The target is a DUF4704 domain-containing protein from Euteleostomi.

Target sequence: MILTMQDENIHDVLQLLVALMSEHPASMIPAFDQRNGIRVIYKLLASKSESIWVQALKVLGYFLKHLGHKRKVEIMHTHSLFTLLGERLMLHTNTVTVTTYNTLYEILTEQVCTQVVHKPHPEPDSTVKIQNPMILKVVATLLKNSTPSAELMEVRRLFLSDMIKLFSNSRENRR

Starting binder: SVKEIMAAILEKAKEIEELEDLYEYIEEQMEEIKKQGGEEGEIIVKLLKKKLRLLKIFLGESEEDLDDFFNN

Predicted complex (target, then binder):
Amino acid sequence: MILTMQDENIHDVLQLLVALMSEHPASMIPAFDQRNGIRVIYKLLASKSESIWVQALKVLGYFLKHLGHKRKVEIMHTHSLFTLLGERLMLHTNTVTVTTYNTLYEILTEQVCTQVVHKPHPEPDSTVKIQNPMILKVVATLLKNSTPSAELMEVRRLFLSDMIKLFSNSRENRR
Amino acid sequence: SVKEIMAAILEKAKEIEELEDLYEYIEEQMEEIKKQGGEEGEIIVKLLKKKLRLLKIFLGESEEDLDDFFNN
């Protein structure tokens, strides 16, 4: 992947923002939300650079994890968050990667991580639960509409394995 | 060198409790680079100023709108 000078600045600032949200969520999450942060995430998800839209997804993961319950519900209904997320990621269906899936998995489970991991994530243990179930629809849509490849097959395998384990862990999904 | 400075900024972000301390740290890094002089230093300072500007926009610390920034 080739980064331009502008892309490098955006990437570095997003990485710094993820670090700030990870270490200081009580102050950083409200500040980000006040300045139309969701619109920033949507704009950056359309980037042609995987490193940028992966960092934007990491910002979203920390944001959703640390929002208050009321505000999270509000955003889900008012902004159609996951519909728009799916539409933006569909711009990249030929580039669905293990890295991107790992980041969507972090959002799904709120097992957020500041590092970008390019290898398959470890299997969820019995304590890991589905926290943002609409991500399941996003992943399923991406897999359905993506061009076949060896990496897509790996992502499909990971997704199916995760669904089996997470559904057995999730009281809501089992009932 | 930009990579080294960004790594230091990321580590500082873990330690700080207030955004102002991080802004001051970044500004101190830029001043140290200015004191050393040279064309490379000038380029690094310009990049750090732009990164600081973007950070303040993202966190609501700037009067600039992000849409205005990207549309210019």
């Amino acid at each position: 992947m080739i980064l331009t000078m502008q892309d490098e600045n955006i990437h570095d600032v997003l990485q710094l923002l993820v670090a700030l949200m990870s270490e200081h969520p009580a102050s950083m999450i409200p500040a980000f939300d006040q300045r139309n942060g969701i619109r920033v995430i949507y704009k950056l998800l359309a980037s042609k650079s995987e490193s940028i839209w992966v960092q934007a997804l990491k910002v979203l993961g920390y944001f959703l994890k640390h929002l208050g319950h009321k505000r999270k519900v509000e955003i889900m209904h008012t902004h159609s968050l996951f519909t728009l997320l799916g539409e933006r990621l569909m711009l990249h269906t030929n580039t669905v990667t293990v890295t991107t899936y790992n980041t969507l998995y972090e959002i799904l489970t709120e097992q957020v991580c500041t590092q970008v991991v390019h290898k398959p994530h470890p299997e969820p243990d019995s304590t890991v639960k589905i926290q943002n179930p609409m991500i399941l629809k996003v992943v399923a849509t991406l897999l359905k509409n993506s061009t076949p490849s060896a990496e897509l097959m790996e992502v499909r395998r990971l997704f199916l394995s995760d669904m089996i384990k997470l559904f057995s862990n999730s009281r809501e999904n089992r009932r | 060198s930009v990579k080294e400075i960004m790594a230091a900024i990321l580590e500082k972000a873990k330690e700080i409790e207030e955004l102002e301390d991080l802004y001051e740290y970044i500004e101190e890094q830029m001043e140290e680079i200015k004191k050393q002089g040279g064309e490379e230093g000038e380029i690094i300072v310009k990049l750090l100023k732009k990164k600081l500007r973007l950070l303040k926009i993202f966190l609501g610390e700037s009067e600039e709108d992000l849409d205005d920034f990207f549309n210019n």

Every structure and every effect on binding described here is a computed prediction, plausible perhaps, but never measured.

## Design 1: positions 47 and 55

We began with two substitutions in the binder's third helix, Leu47 to Val and Leu55 to Ile. Predicted affinity decreased. Leu47 had rested against the target's Met5, whereas the shorter valine only grazed target Asn9. Ile55 kept the leucine's contacts with target Val13 and Leu16. Lost reach at 47 may have mattered, though the two effects could not be separated.

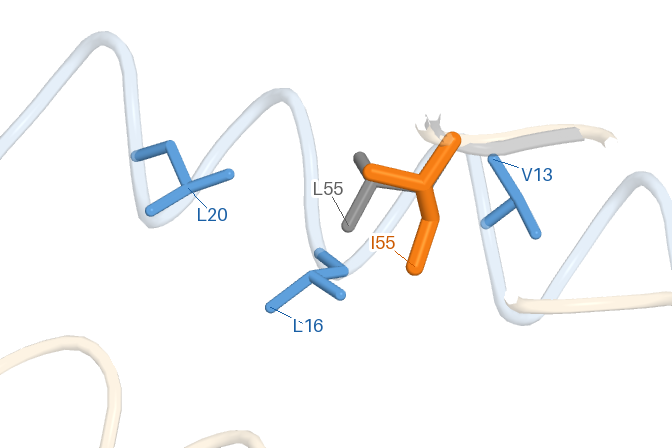
Leu55 to Ile beside target Val13, Leu16 and Leu20, with the old side chain gray, the new one orange and target residues blue. These views use one predicted model apiece and draw its polar contacts as dashes; the text counts only contacts that most of the models share.

## Design 2: position 64

Changing the binder's loop residue Glu64 to Gln left predicted affinity about the same. Backbone hydrogen bonds from Glu64 and Ser62 to target Arg35 disappeared, while binder Glu63 found a salt bridge with target Arg39. This loop could apparently trade polar partners at little cost. We kept the starting design.

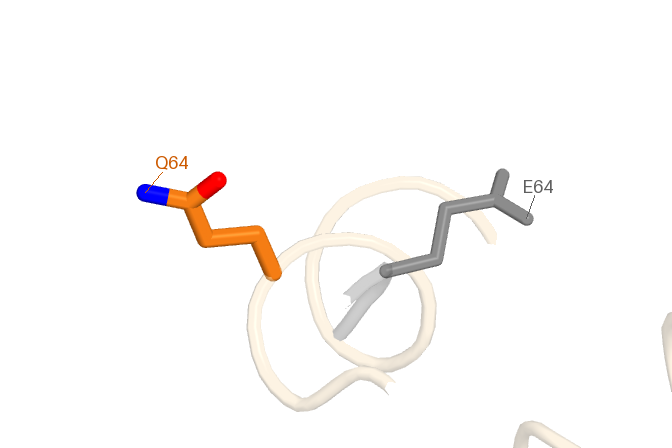
Glu64 to Gln, with the old binder laid onto the new pose and no target residue close enough to draw.

## Design 3: positions 66 and 70

In the binder's fourth helix, Leu66 to Pro and Phe70 to Gln gave a design that ranked about level with the start. Proline still touched target Val40, but glutamine gave up the ring's contact with target Ile10. Binder Phe69 moved against target Val40 and Leu44, perhaps compensating. Neither substitution was kept.

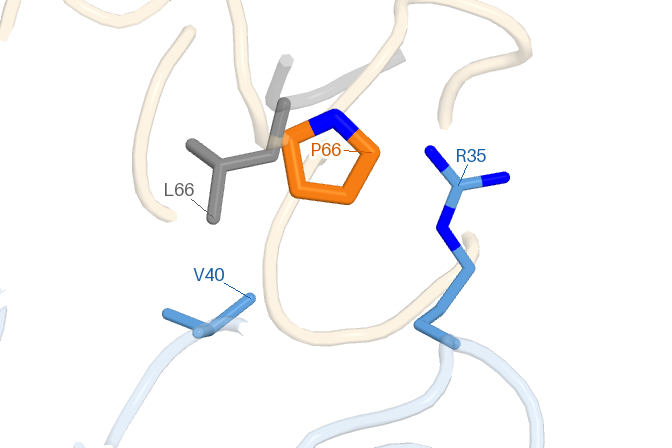
Leu66 to Pro near target Arg35 and Val40.

## Design 4: positions 36 and 67

With the binder's Gln36 changed to Glu and Asp67 to Glu, predicted affinity was lower. Position 36, in the second helix, had no stable target contact either way. Asp67, in the fourth, had formed a salt bridge with target Lys43, which glutamate lost despite carrying the same charge. The longer side chain may have fitted poorly, although an effect from position 36 remained possible.

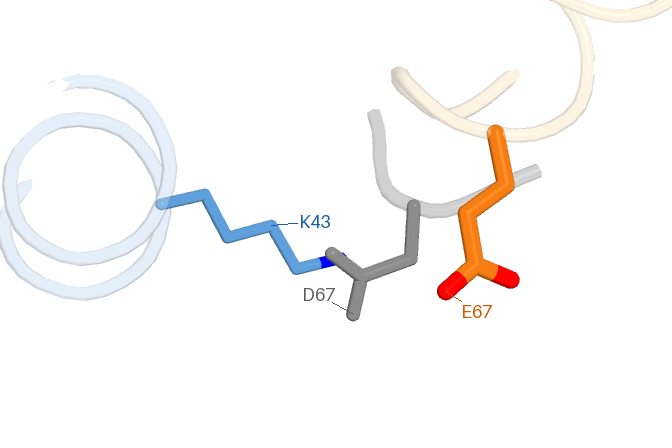
Asp67 to Glu near target Lys43, with the old binder laid onto the new pose.

## Design 5: position 16

Next came Ile16 to Pro, in the loop after the binder's first helix, and the design ranked worse. Ile16 had made a backbone hydrogen bond to target His24. Proline, which restricts the backbone and lacks an amide hydrogen, hardly reached that histidine. Binder Glu15 took over the bond, but binder Leu22 lost touch with target Leu16, suggesting a disturbance beyond the loop.

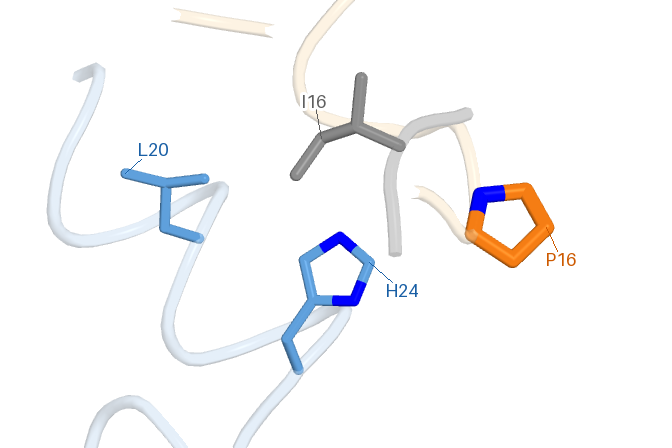
Ile16 to Pro beside target Leu20 and His24.

## Design 6: position 15

At the end of the binder's first helix, Glu15 to Arg increased predicted affinity. Neither side chain held a lasting contact with the target, so contacts did not explain the gain. Reversing a charge in this acidic stretch of the binder might have eased local repulsion. This became the running best, and Arg15 was carried forward.

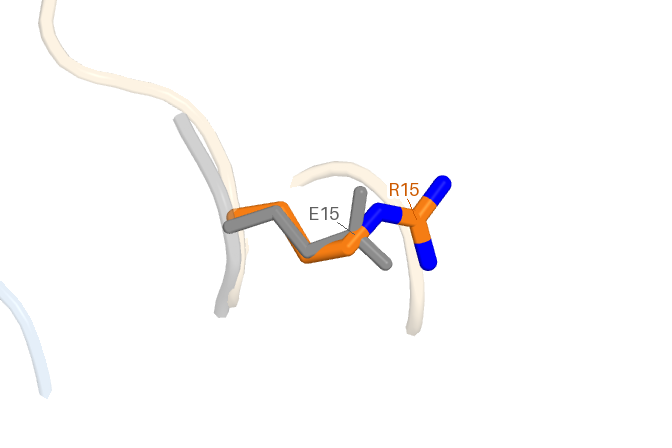
Glu15 to Arg, with no target residue close enough to draw.

## Design 7: position 17

Glu17 to Asp, in the adjoining binder loop, ranked far worse than the running best. Again, neither residue had a persistent target contact, leaving the cause unclear. Aspartate has different backbone preferences and could have altered the loop's shape.

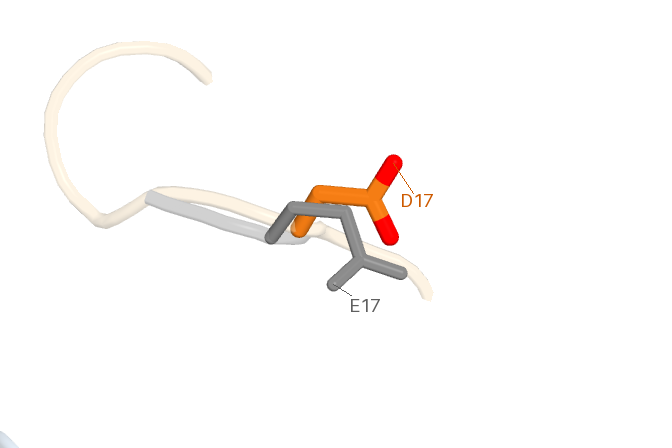
Glu17 to Asp, with no target residue near enough to appear.

## Design 8: positions 55 and 70

We then saw Leu55 to Tyr together with Phe70 to Tyr, and predicted affinity fell sharply. In the binder's third helix, Tyr55 extended the leucine's contact with target Val13 to Leu16 and Leu20. In the fourth, Phe70 had lain against target Lys43 in the running best, while Tyr70 met target Gln6 and Ile10 and hydrogen-bonded to Asp7. Binder Lys51 stopped packing against target Asn9. The added contacts brought no net benefit, perhaps because the bulkier residues strained the fit.

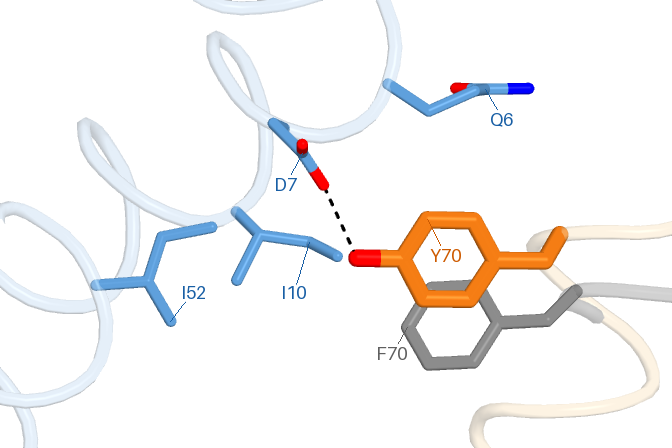
Phe70 to Tyr near target Gln6, Asp7, Ile10 and Ile52, with the old binder laid onto the new pose.

## Design 9: position 58

Phe58 to Lys, in the binder's third helix, made predicted affinity much lower. The ring had sat among target Val13, Leu14, Leu17, Val40 and Leu44. With lysine, the binder could not be placed reliably at all. The likely problem was a charge on a hydrophobic patch, where nothing could replace the water it would shed.

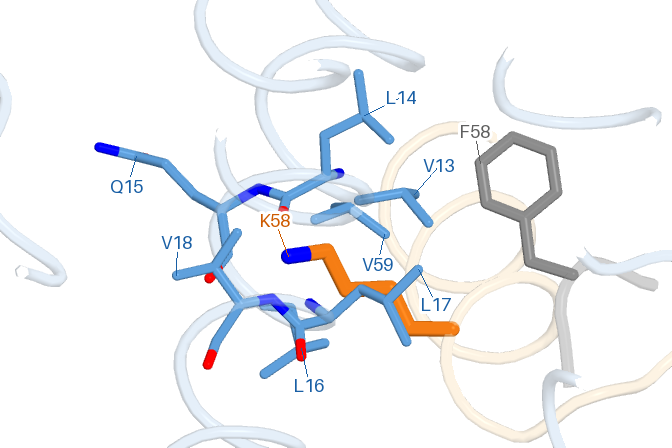
Phe58 to Lys, with the variant laid onto the earlier pose near target Val13, Leu14, Leu16 and Leu17.

## Design 10: positions 16 and 63

Two binder loop substitutions, Ile16 to Val and Glu63 to Gln, produced a design that ranked much worse. Val16 retained the backbone hydrogen bond to target His24, and position 63 only brushed target Arg35 before and after. These contacts could neither account for the drop nor assign it to one substitution.

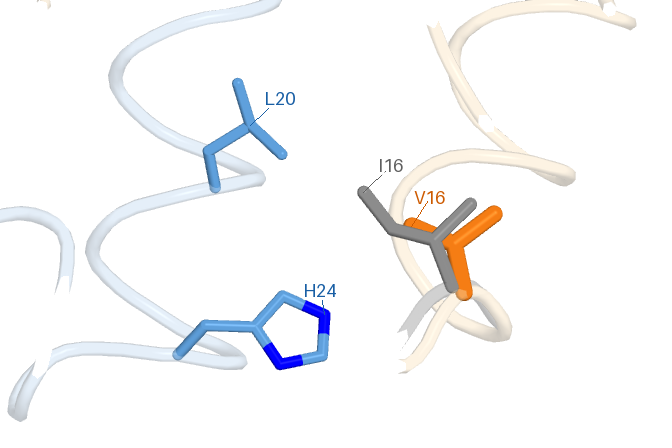
Ile16 to Val beside target Leu20 and His24.

## Design 11: position 14

When Lys14 in the binder's first helix became Asn, predicted affinity decreased steeply. Both residues lay against target Glu23, so the contact itself offered no explanation. Plausibly, lysine's positive charge suited that acidic neighbor, and asparagine is also a poorer helix former.

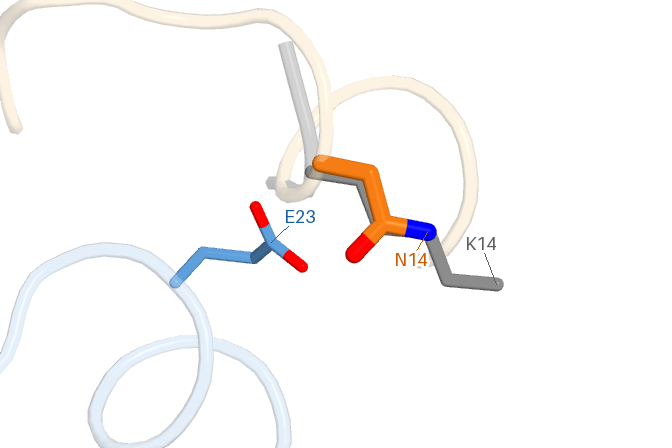
Lys14 to Asn next to target Glu23.

## Design 12: positions 47 and 51

Back in the binder's third helix, Leu47 to Ile with Lys51 to Asp ranked worse. Leu47 had only skimmed target Asn9 in the running best, while isoleucine formed a backbone hydrogen bond to it and reached target Met5. Asp51 kept lysine's hydrogen bond to Asn9 but lost its packing on target Val13 and its salt bridge with target Asp12. Two negative charges now sat close together, a likely source of the penalty.

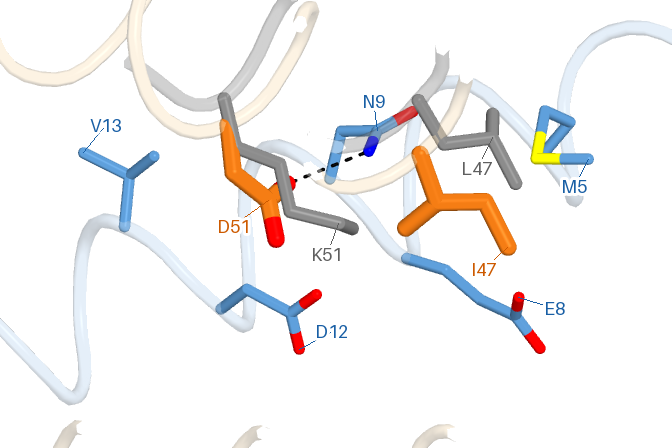
Leu47 to Ile and Lys51 to Asp near target Met5, Glu8, Asn9, Asp12 and Val13.

## Design 13: position 19

Predicted affinity was far lower after Leu19 to Glu, in the binder's second helix. Leucine had nestled against target Met28. Glutamate instead formed a salt bridge with target Arg35, as did binder Glu61. Exposed ion pairs compete with water, and these apparently could not repay the lost hydrophobic contact.

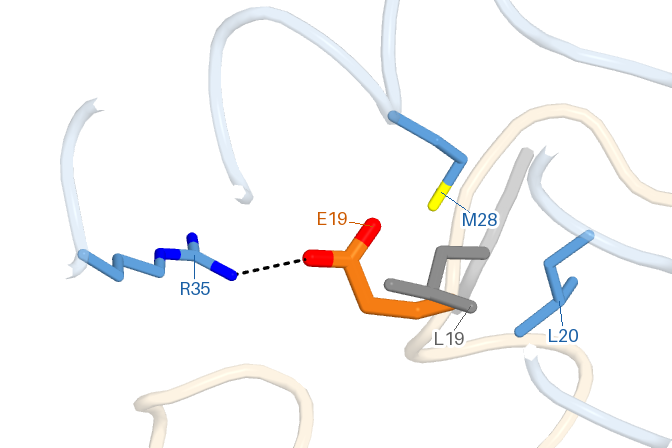
Leu19 to Glu near target Leu20, Met28 and Arg35.

## Design 14: positions 51 and 58

Lys51 to Thr and Phe58 to Met, both in the binder's third helix, lowered predicted affinity. The binder shifted on the target. Thr51 lay against target Leu16, abandoning Asn9, Asp12 and Val13. Met58 kept target Leu17 but otherwise moved to Met28, Ala31 and Phe32. Together, the original residues may have helped hold the helix in register.

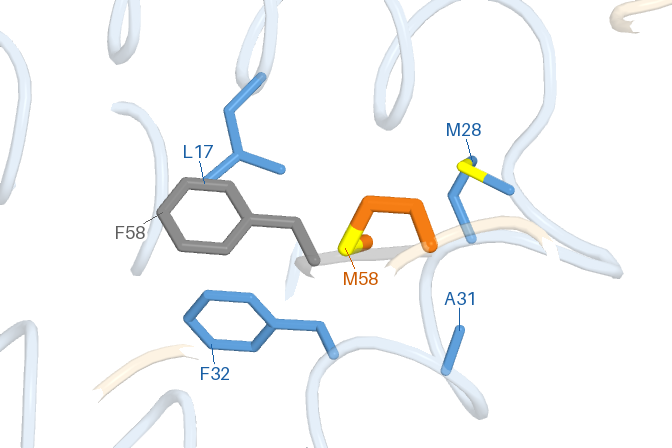
Phe58 to Met near target Leu17, Met28, Ala31 and Phe32, with the old binder laid onto the new pose.

## Design 15: positions 16 and 59

With Ile16 to Thr in the binder's first loop and Leu59 to Phe in its third helix, predicted affinity was higher. Thr16 preserved the backbone hydrogen bond to target His24. Leu59 had packed only on target Leu17; phenylalanine added Ala31 and Phe32, plus a backbone hydrogen bond to Arg35. Binder Phe58 also gained target Phe32 and Ile41. Fuller coverage of this hydrophobic surface was a reasonable explanation, but neither substitution was tested alone. Both entered the new running best.

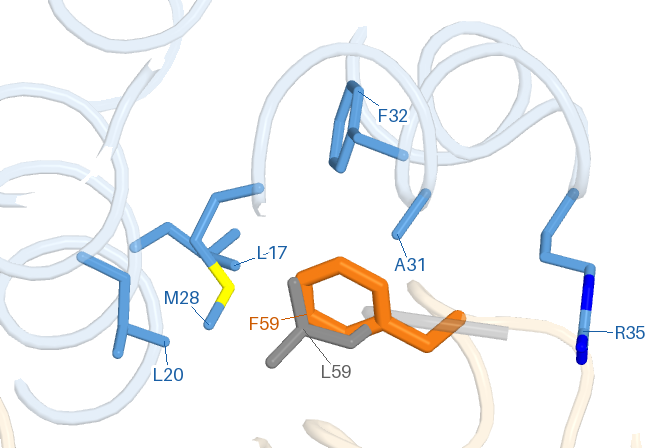
Leu59 to Phe among target Leu17, Leu20, Met28, Ala31, Phe32 and Arg35.

## Design 16: position 58

Phe58 to Ala, in the binder's third helix, left predicted affinity essentially unchanged. Of the ring's broad contacts, spanning target Val13 to Leu44, alanine retained only Leu17. Binder Phe59 gained target Leu20 and may have compensated. This suggested that lysine's charge had mattered more than the missing ring, although that earlier design lacked Phe59. We kept Phe58.

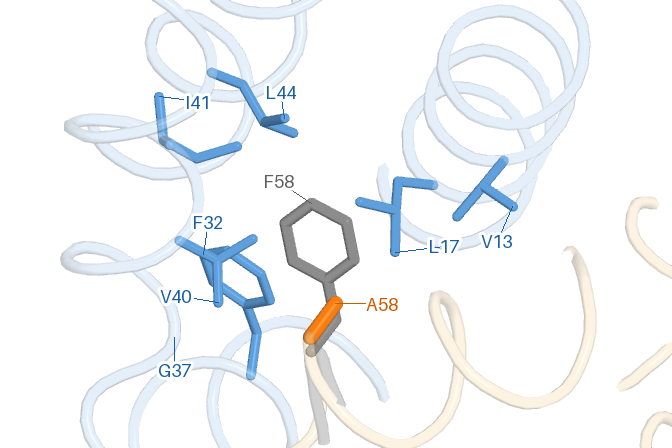
Phe58 to Ala near target Val13, Leu17, Phe32, Val40, Ile41 and Leu44.

## What this target wants

The best design overall was design 15, carrying Glu15 to Arg, Ile16 to Thr and Leu59 to Phe. It ranked far better than the start, with a confidently predicted interface.

Its sequence: SVKEIMAAILEKAKRTEELEDLYEYIEEQMEEIKKQGGEEGEIIVKLLKKKLRLLKIFFGESEEDLDDFFNN

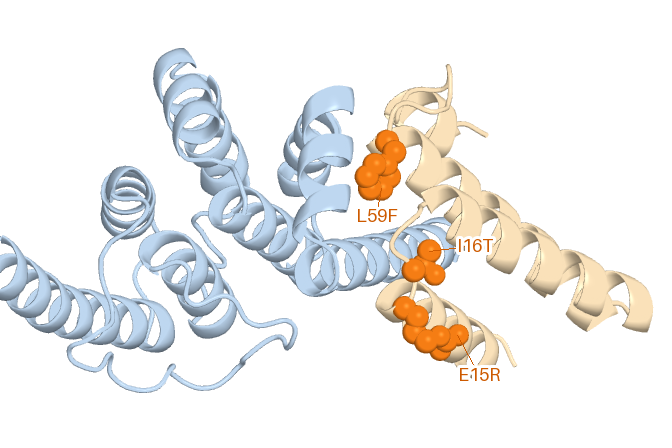
The whole complex, with the target pale blue, the binder pale orange and side chains that differ from the start as orange spheres.

The predictions favored nonpolar side chains across the target's helical face. Binder Met6, Ile9 and Leu10 covered target Leu16, binder Ala13 and Leu22 met Leu20, and binder Leu19 met Met28. Binder Leu54 and Leu55 lay on target Val13, while Phe58 and Phe59 covered the patch around target Leu17 and Phe32. With Phe59 present, position 58 also tolerated alanine.

At the edges, the predictions favored binder Lys51 opposite target Asp12, binder Lys14 beside target Glu23, and a loop backbone able to hydrogen-bond to target His24. That region did best with Arg15, Thr16 and Glu17, for reasons the contacts left largely open.

They disfavored charges at binder positions 19 and 58, proline at 16, asparagine at 14, aspartate at 17 and, less certainly, an acid at 51 or paired tyrosines at 55 and 70. In these models, extra salt bridges were no replacement for a well-fitted hydrophobic contact.